Nanobody substitutions against an HK97 gp10 family phage protein

The target was an HK97 gp10 family phage protein from Oceanobacillus, possibly a single domain of it.

Target sequence: MSGFKVTVEGLDKVMNDFSGRGRRAQDRADKVTETYTRKMAIEASGNAPVKTGDLRADIAASPKRLGKASWQYGSTLDYAGIQEFTHRSKKGFIRKSIWDNEADYQRAIKREVAD

Starting nanobody (both chains numbered sequentially, without an antibody scheme): DVQLVESGGGLVQAGGSLRVSCAASGRTSSVYTMGWFRQAPGKEREFVAAIRLIIILIYYADSVKGRFTISRDSAKNTVYLQMNSLKPEDTAVYYCAADTNKYNDRETTTEGYDYWGQGTQVTVSS

Predicted structure:
Amino acid sequence: MSGFKVTVEGLDKVMNDFSGRGRRAQDRADKVTETYTRKMAIEASGNAPVKTGDLRADIAASPKRLGKASWQYGSTLDYAGIQEFTHRSKKGFIRKSIWDNEADYQRAIKREVAD
Amino acid sequence: DVQLVESGGGLVQAGGSLRVSCAASGRTSSVYTMGWFRQAPGKEREFVAAIRLIIILIYYADSVKGRFTISRDSAKNTVYLQMNSLKPEDTAVYYCAADTNKYNDRETTTEGYDYWGQGTQVTVSS
């Protein structure tokens, strides 16, 4: 049983705009992506079922950079995926952090290529 | 209106690999999740894998974890299912599905998807 990984990437959806930009725009996109990844990890940790305190701590500590403007958060704990799909009241705790932030992240990334 | 076209099915020996593809066209900007389901003869259609397309979250059925990988083309709403270490039990028609509901919480069920492809046959011989 594997955990879960959420990958936050702005580059793929704005690639044709972004490819013509200099290093500073790429660095700004990277910073925005880090900010949203850390925000979403905190929210997912807070949404996780209470009885799974190890899960909350694992998610909160999980943000890491995969590459420029590509960041990831998640958990390797076996039961994380089970709780996301089967918990009576807390299923969807991972998806909620995505739902709450996705539009704002897309807007922020698009703004960075316009600047 | 989203159209889905699967390709890449075929016959393969047990232990082998195969990659199936699903190309989405039409109003693809409204697609938030794409998924793969499969249906073996005499069985109900079952979830295989799904991927959210904007902020990426990937799901797998337990029966395929570690053997199958779902991915997407970064420039298009095209998804792939790489199937490794294939078993005769993997024999089925593989269906691509797309969801236009931003808040979908049913990605592992057929009810969570609005649009479906025609399917592609995968046959794994012993």

All structures and effects on binding are computed rather than measured, and may be mistaken.

Trial 1. Tyr103Lys, in the binder's CDR3, left predicted affinity about the same. Tyrosine had rested against the target's Trp99, and lysine did too, which suggests that its aliphatic stem could stand in for a ring there. The starting design remained the reference.

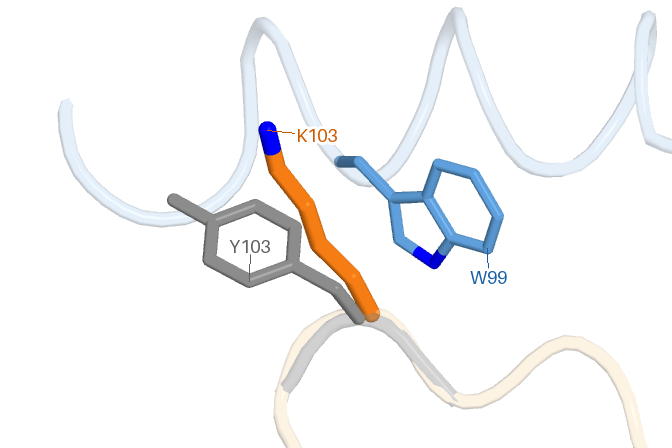
Tyr103Lys beside target Trp99, with the old side chain gray, the new one orange and target residues blue. Each close-up shows one of several predicted models, with close polar atoms joined by dashes; the text counts only contacts that most of the models share.

Trial 2. Leu57Tyr/Thr108Ser raised predicted affinity, and the pair became the reference. In CDR2, Leu57 had touched target Ile94 and Ile98; tyrosine kept Ile98 and reached Phe4, Phe85 and Arg95, a surface plausibly suited to a broad ring. CDR3 position 108 let go of Phe85, while neighbouring Glu107 settled against Phe85 and Arg95. Framework contacts with target Asp12 disappeared. Neither substitution was tested alone.

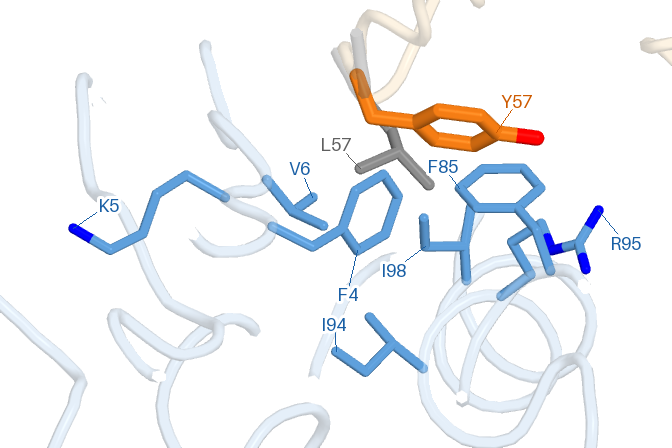
Leu57Tyr among target residues including Phe4, Phe85, Ile94, Arg95 and Ile98.

Trial 3. Ile54Thr/Tyr57Ile made the design far less likely to bind, by the model. Ile57 touched target Val6 and Ile98 but gave up Phe4, Phe85 and Arg95. Thr54, also in CDR2, traded nonpolar contact with target Glu102 and Gln106 for hydrogen bonds, and binder Ile55 lost its backbone hydrogen bond to Glu102. The new polar contacts apparently could not replace the lost packing.

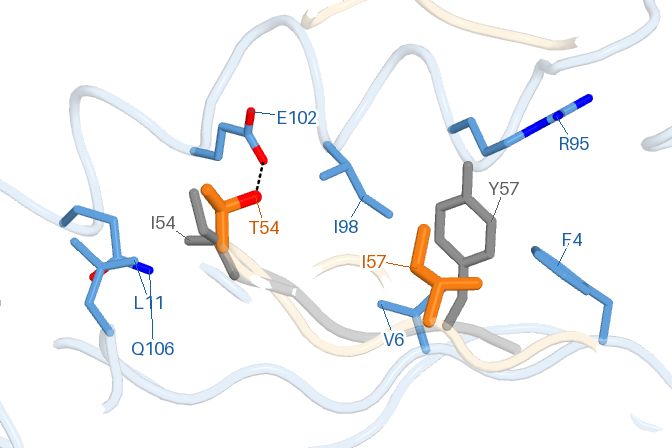
Ile54Thr/Tyr57Ile with target residues including Phe4, Val6, Arg95, Ile98, Glu102 and Gln106.

Trial 4. With Tyr32Trp/Ile55Ser, predicted affinity was much lower. Ile55 had nestled among target Val8, Met40, Ile98, Glu102 and Tyr105. Serine added a hydrogen bond to Glu102 but no longer reached Val8, Met40 or Tyr105, and the binder shifted on the target. In CDR1, Trp32 leaned more firmly on Glu102 than tyrosine had. Emptying a hydrophobic pocket was a likely cost, though Trp32 may have contributed.

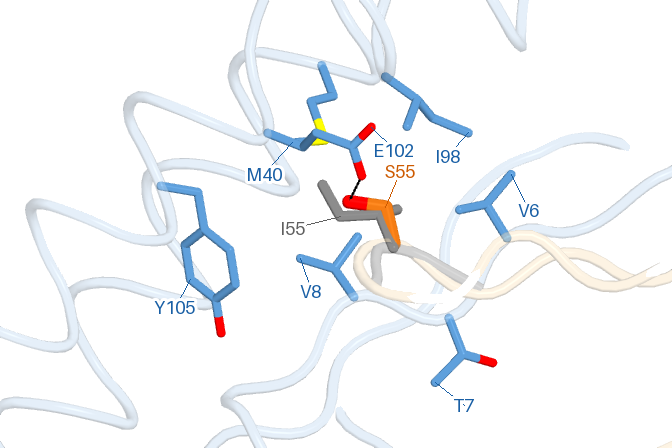
Ile55Ser among target residues including Val8, Met40, Ile98, Glu102 and Tyr105.

Trial 5. Predicted affinity decreased with Tyr57Phe/Ile58Val. Without the hydroxyl, the ring kept target Phe4, Arg95 and Ile98 and gained Val6 and Ile94, but lost Phe85, as did binder Glu107. Val58 also gave up isoleucine's faint contact with Phe4. An aromatic ring alone may not have been enough, and reaching Phe85 may have mattered.

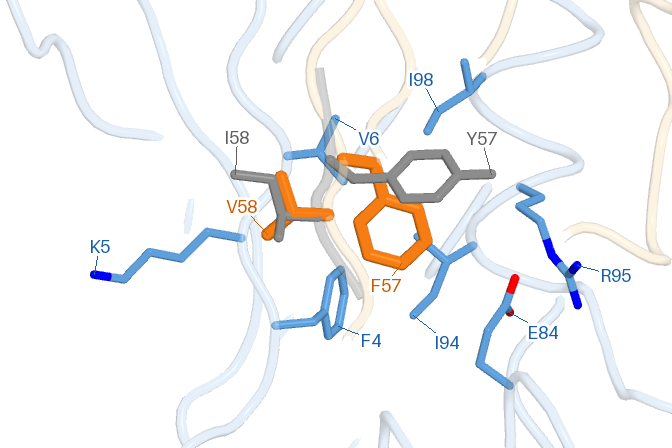
Tyr57Phe/Ile58Val with target residues including Phe4, Val6, Ile94, Arg95 and Ile98.

Trial 6. Ile56Met increased predicted affinity and was carried into the reference. This CDR2 residue already formed a backbone-to-backbone hydrogen bond with Thr7, in a target strand. Methionine kept that bond and also laid its longer, flexible side chain against Thr7. The added packing probably explained the gain, which came even though binder Glu107 slipped off target Phe85.

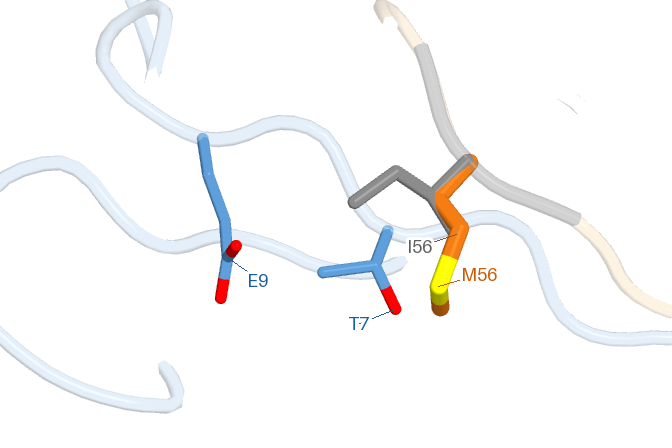
Ile56Met beside target Thr7 and Glu9.

Trial 7. Val31Leu/Leu53Tyr gave lower predicted affinity. Val31 in CDR1 and Leu53 in CDR2 had only grazed target Lys13. Afterwards Leu31 had no stable contact, Tyr53 merely brushed target Glu102, and binder Arg52 no longer rested on Ile98. The larger side chains bought no new packing, but these small changes did not clearly explain the decline.

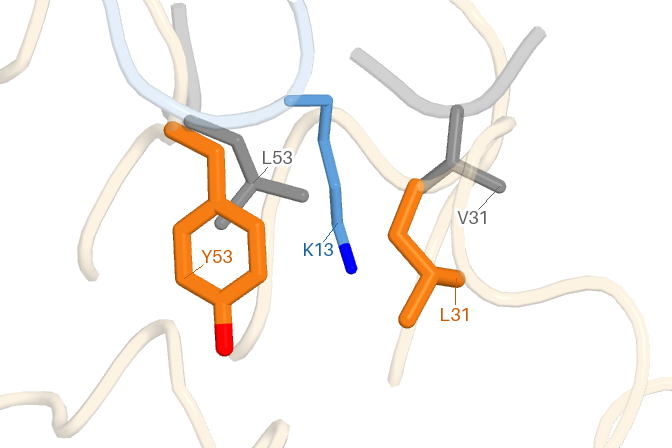
Val31Leu/Leu53Tyr near target Lys13.

Trial 8. Tyr57Trp/Tyr103Lys made the design more likely to bind, by the model, and both entered the reference. Trp57 kept target Phe4, Phe85 and Arg95 while releasing Ile98, and binder Tyr59 gained contact with Gly81. Lys103 stayed against target Trp99, where binder Lys102 exchanged a backbone hydrogen bond for packing. Since Tyr103Lys had been neutral on the starting design, the larger ring was the likelier source of the gain.

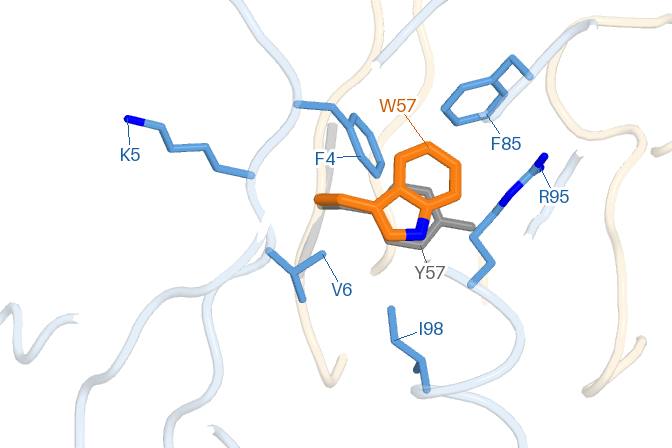
Tyr57Trp among target residues including Phe4, Phe85, Arg95 and Ile98.

Trial 9. Predicted affinity fell sharply with Arg52Gly/Ile58Gln, both in CDR2. Glycine removed the salt bridge to target Glu102, while Gln58 skimmed Phe4 much as isoleucine had. Binder Ile55 also lost its backbone hydrogen bond to Glu102, and Asp105 came away from target Trp99. Losing the charge pair, perhaps along with loop rigidity, seemed the main cost.

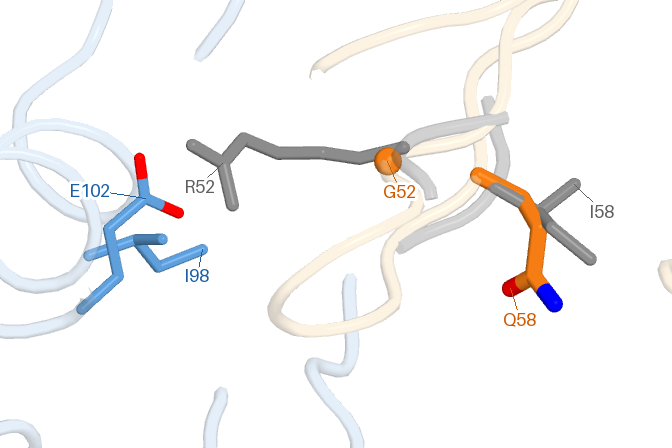
Arg52Gly/Ile58Gln with target Ile98 and Glu102.

Trial 10. Tyr32Arg alone lowered predicted affinity greatly. Like tyrosine, arginine made only glancing contact with target Glu102, forming no salt bridge. Elsewhere, binder Ile55 lost its hydrogen bond to Glu102, Trp57 moved from target Phe4 to Val6, and Tyr59 left Gly81. Tyr32 may therefore have helped to position CDR2 despite its marginal contact with the target.

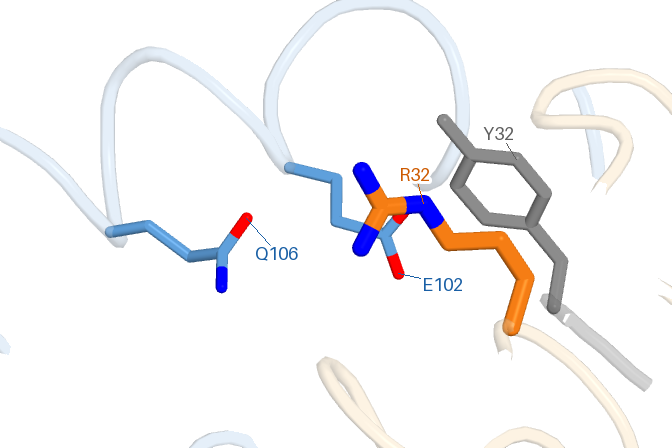
Tyr32Arg near target Glu102 and Gln106.

Trial 11. Tyr32Asn/Tyr59Asp left the design much less likely to bind, by the model. Asn32 remained at the fringe of target Glu102. In CDR2, Asp59 still touched Phe85 but lost Gly81, and a small charged group probably suited that nonpolar surface poorly. A new salt bridge from framework Arg72 to target Glu9 did not compensate. Either tyrosine's removal could have caused the drop.

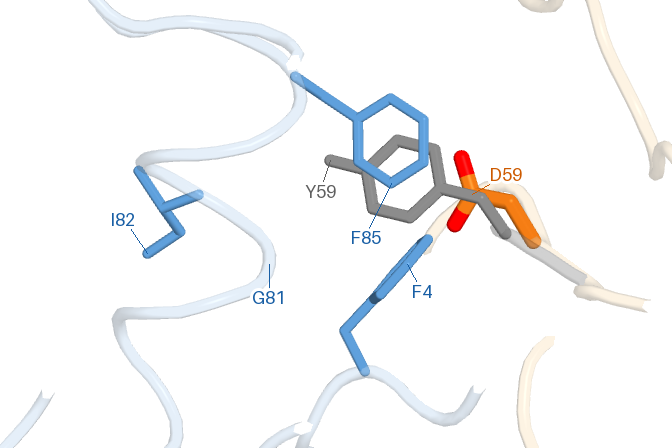
Tyr59Asp beside target Phe4, Gly81, Ile82 and Phe85.

Trial 12. A large decrease in predicted affinity followed Tyr59Arg/Glu107Ser. Like aspartate, Arg59 kept target Phe85 and lost Gly81, so neither charge reproduced the ring's fit. Ser107 in CDR3 gave up the salt bridge to target Arg95 and lay only loosely near it. Both losses plausibly contributed.

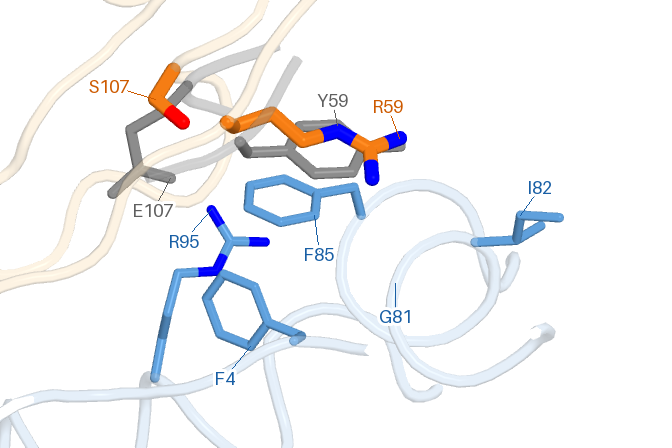
Tyr59Arg/Glu107Ser with target residues including Gly81, Phe85 and Arg95.

Trial 13. Predicted affinity was lower for Arg52Lys/Asp105Gly. Lys52 preserved the salt bridge to target Glu102. In CDR3, Asp105 had lain against target Lys91 and Trp99, whereas glycine hardly reached the target, and binder Lys102 also lost its packing with Trp99. The contacts pointed toward position 105, although lysine was not shown to be harmless at 52.

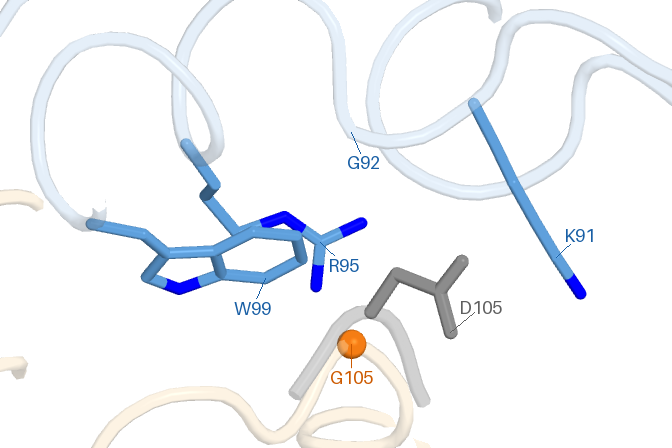
Asp105Gly near target Lys91, Gly92, Arg95 and Trp99.

Trial 14. Trp57Arg/Asn104Ser made binding far less likely, by the model, which could no longer place the binder reliably. Trp57 had covered target Phe4, Phe85 and Arg95, while Asn104 in CDR3 had been peripheral to Arg95 and Trp99. Replacing the ring with a positive charge beside Arg95 was the more plausible cause, but the new contacts could not be assessed.

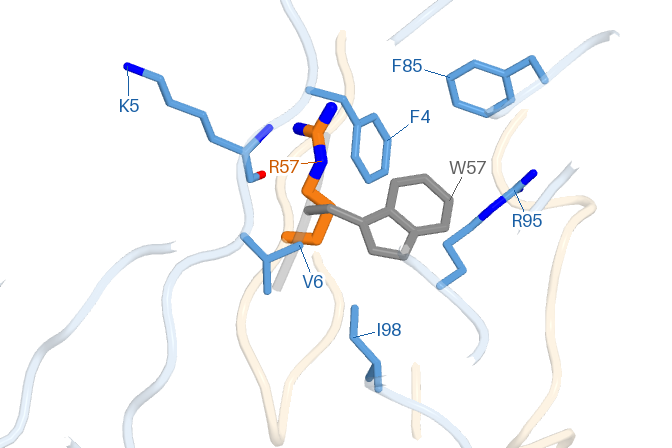
Trp57Arg with target residues including Phe4, Phe85 and Arg95.

Trial 15. Tyr32His/Met56Asn greatly decreased predicted affinity. Asn56 retained the backbone hydrogen bond to target Thr7 but lost methionine's side-chain packing. His32, like tyrosine, scarcely met target Glu102, and binder Lys102 lost its packing with Trp99. The result fitted both the value of Met56 and the sensitivity of position 32, without separating them.

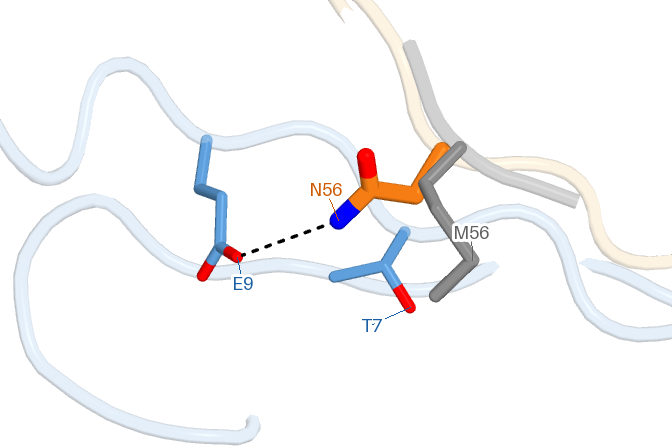
Met56Asn beside target Thr7 and Glu9.

Trial 16. Ile54Tyr/Trp57Val gave much lower predicted affinity. Tyr54 kept isoleucine's contacts with target Glu102 and Gln106. Val57 touched Phe4 and Val6 but fell short of Phe85 and Arg95, and binder Tyr59 left Gly81 and picked up Phe4. As with isoleucine earlier, a branched aliphatic residue at 57 seemed unable to span the site.

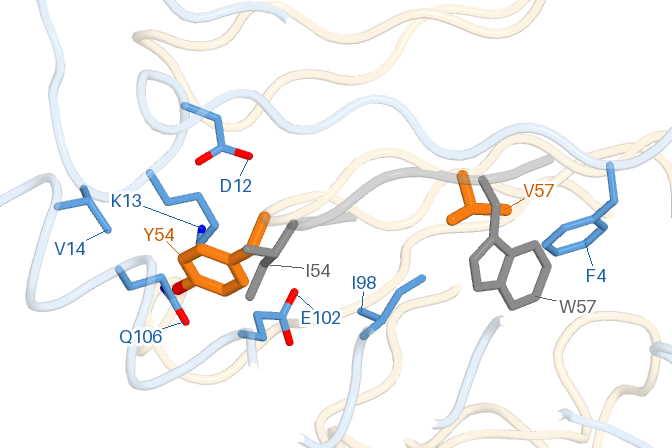
Ile54Tyr/Trp57Val with target residues including Phe4, Ile98, Glu102 and Gln106.

The best design was the reference from trial 8, carrying Ile56Met/Leu57Trp/Tyr103Lys/Thr108Ser relative to the start. Its predicted affinity was far higher than the starting nanobody's, and its interface was modelled with confidence.

Final sequence: DVQLVESGGGLVQAGGSLRVSCAASGRTSSVYTMGWFRQAPGKEREFVAAIRLIIMWIYYADSVKGRFTISRDSAKNTVYLQMNSLKPEDTAVYYCAADTNKKNDRESTTEGYDYWGQGTQVTVSS

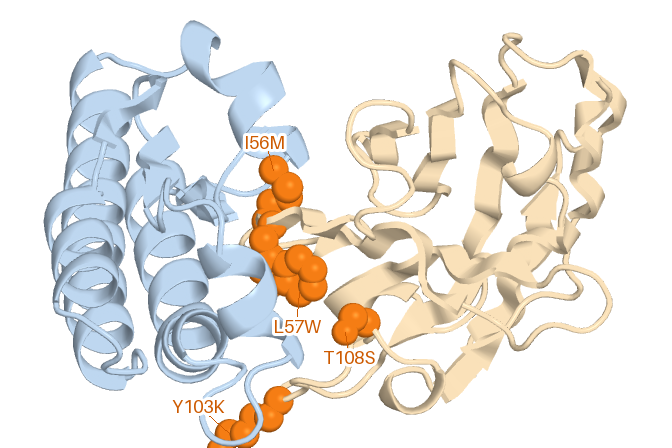
The final complex, with the target pale blue, the binder pale orange and side chains that differ from the start as orange spheres.

The predictions favored an interface led by CDR2, bridging a target strand and the neighbouring helices. They preferred a large aromatic at binder position 57, best of all tryptophan, across target Phe4, Phe85 and Arg95, and methionine at 56 against Thr7. They also supported keeping hydrophobic Ile55 in the pocket lined by Val8, Met40, Ile98 and Tyr105, Ile54 against Glu102 and Gln106, and the Tyr59 ring over Gly81 and Phe85.

Around this core, the favored designs paired binder Arg52 with target Glu102 and binder Glu107 with target Arg95, and kept Asp105 against Lys91 and Trp99. Position 103 accepted tyrosine or lysine. Tyr32 appeared worth preserving, since every design that replaced it had much lower predicted affinity.

The predictions argued against small or charged residues at 57 and 59, short polar residues at 54 to 56, and removing either of those salt bridges. Most of these preferences came from paired substitutions, so they remain inferences; the isolated evidence was for Met56, for tyrosine over arginine at 32, and for tolerance at 103.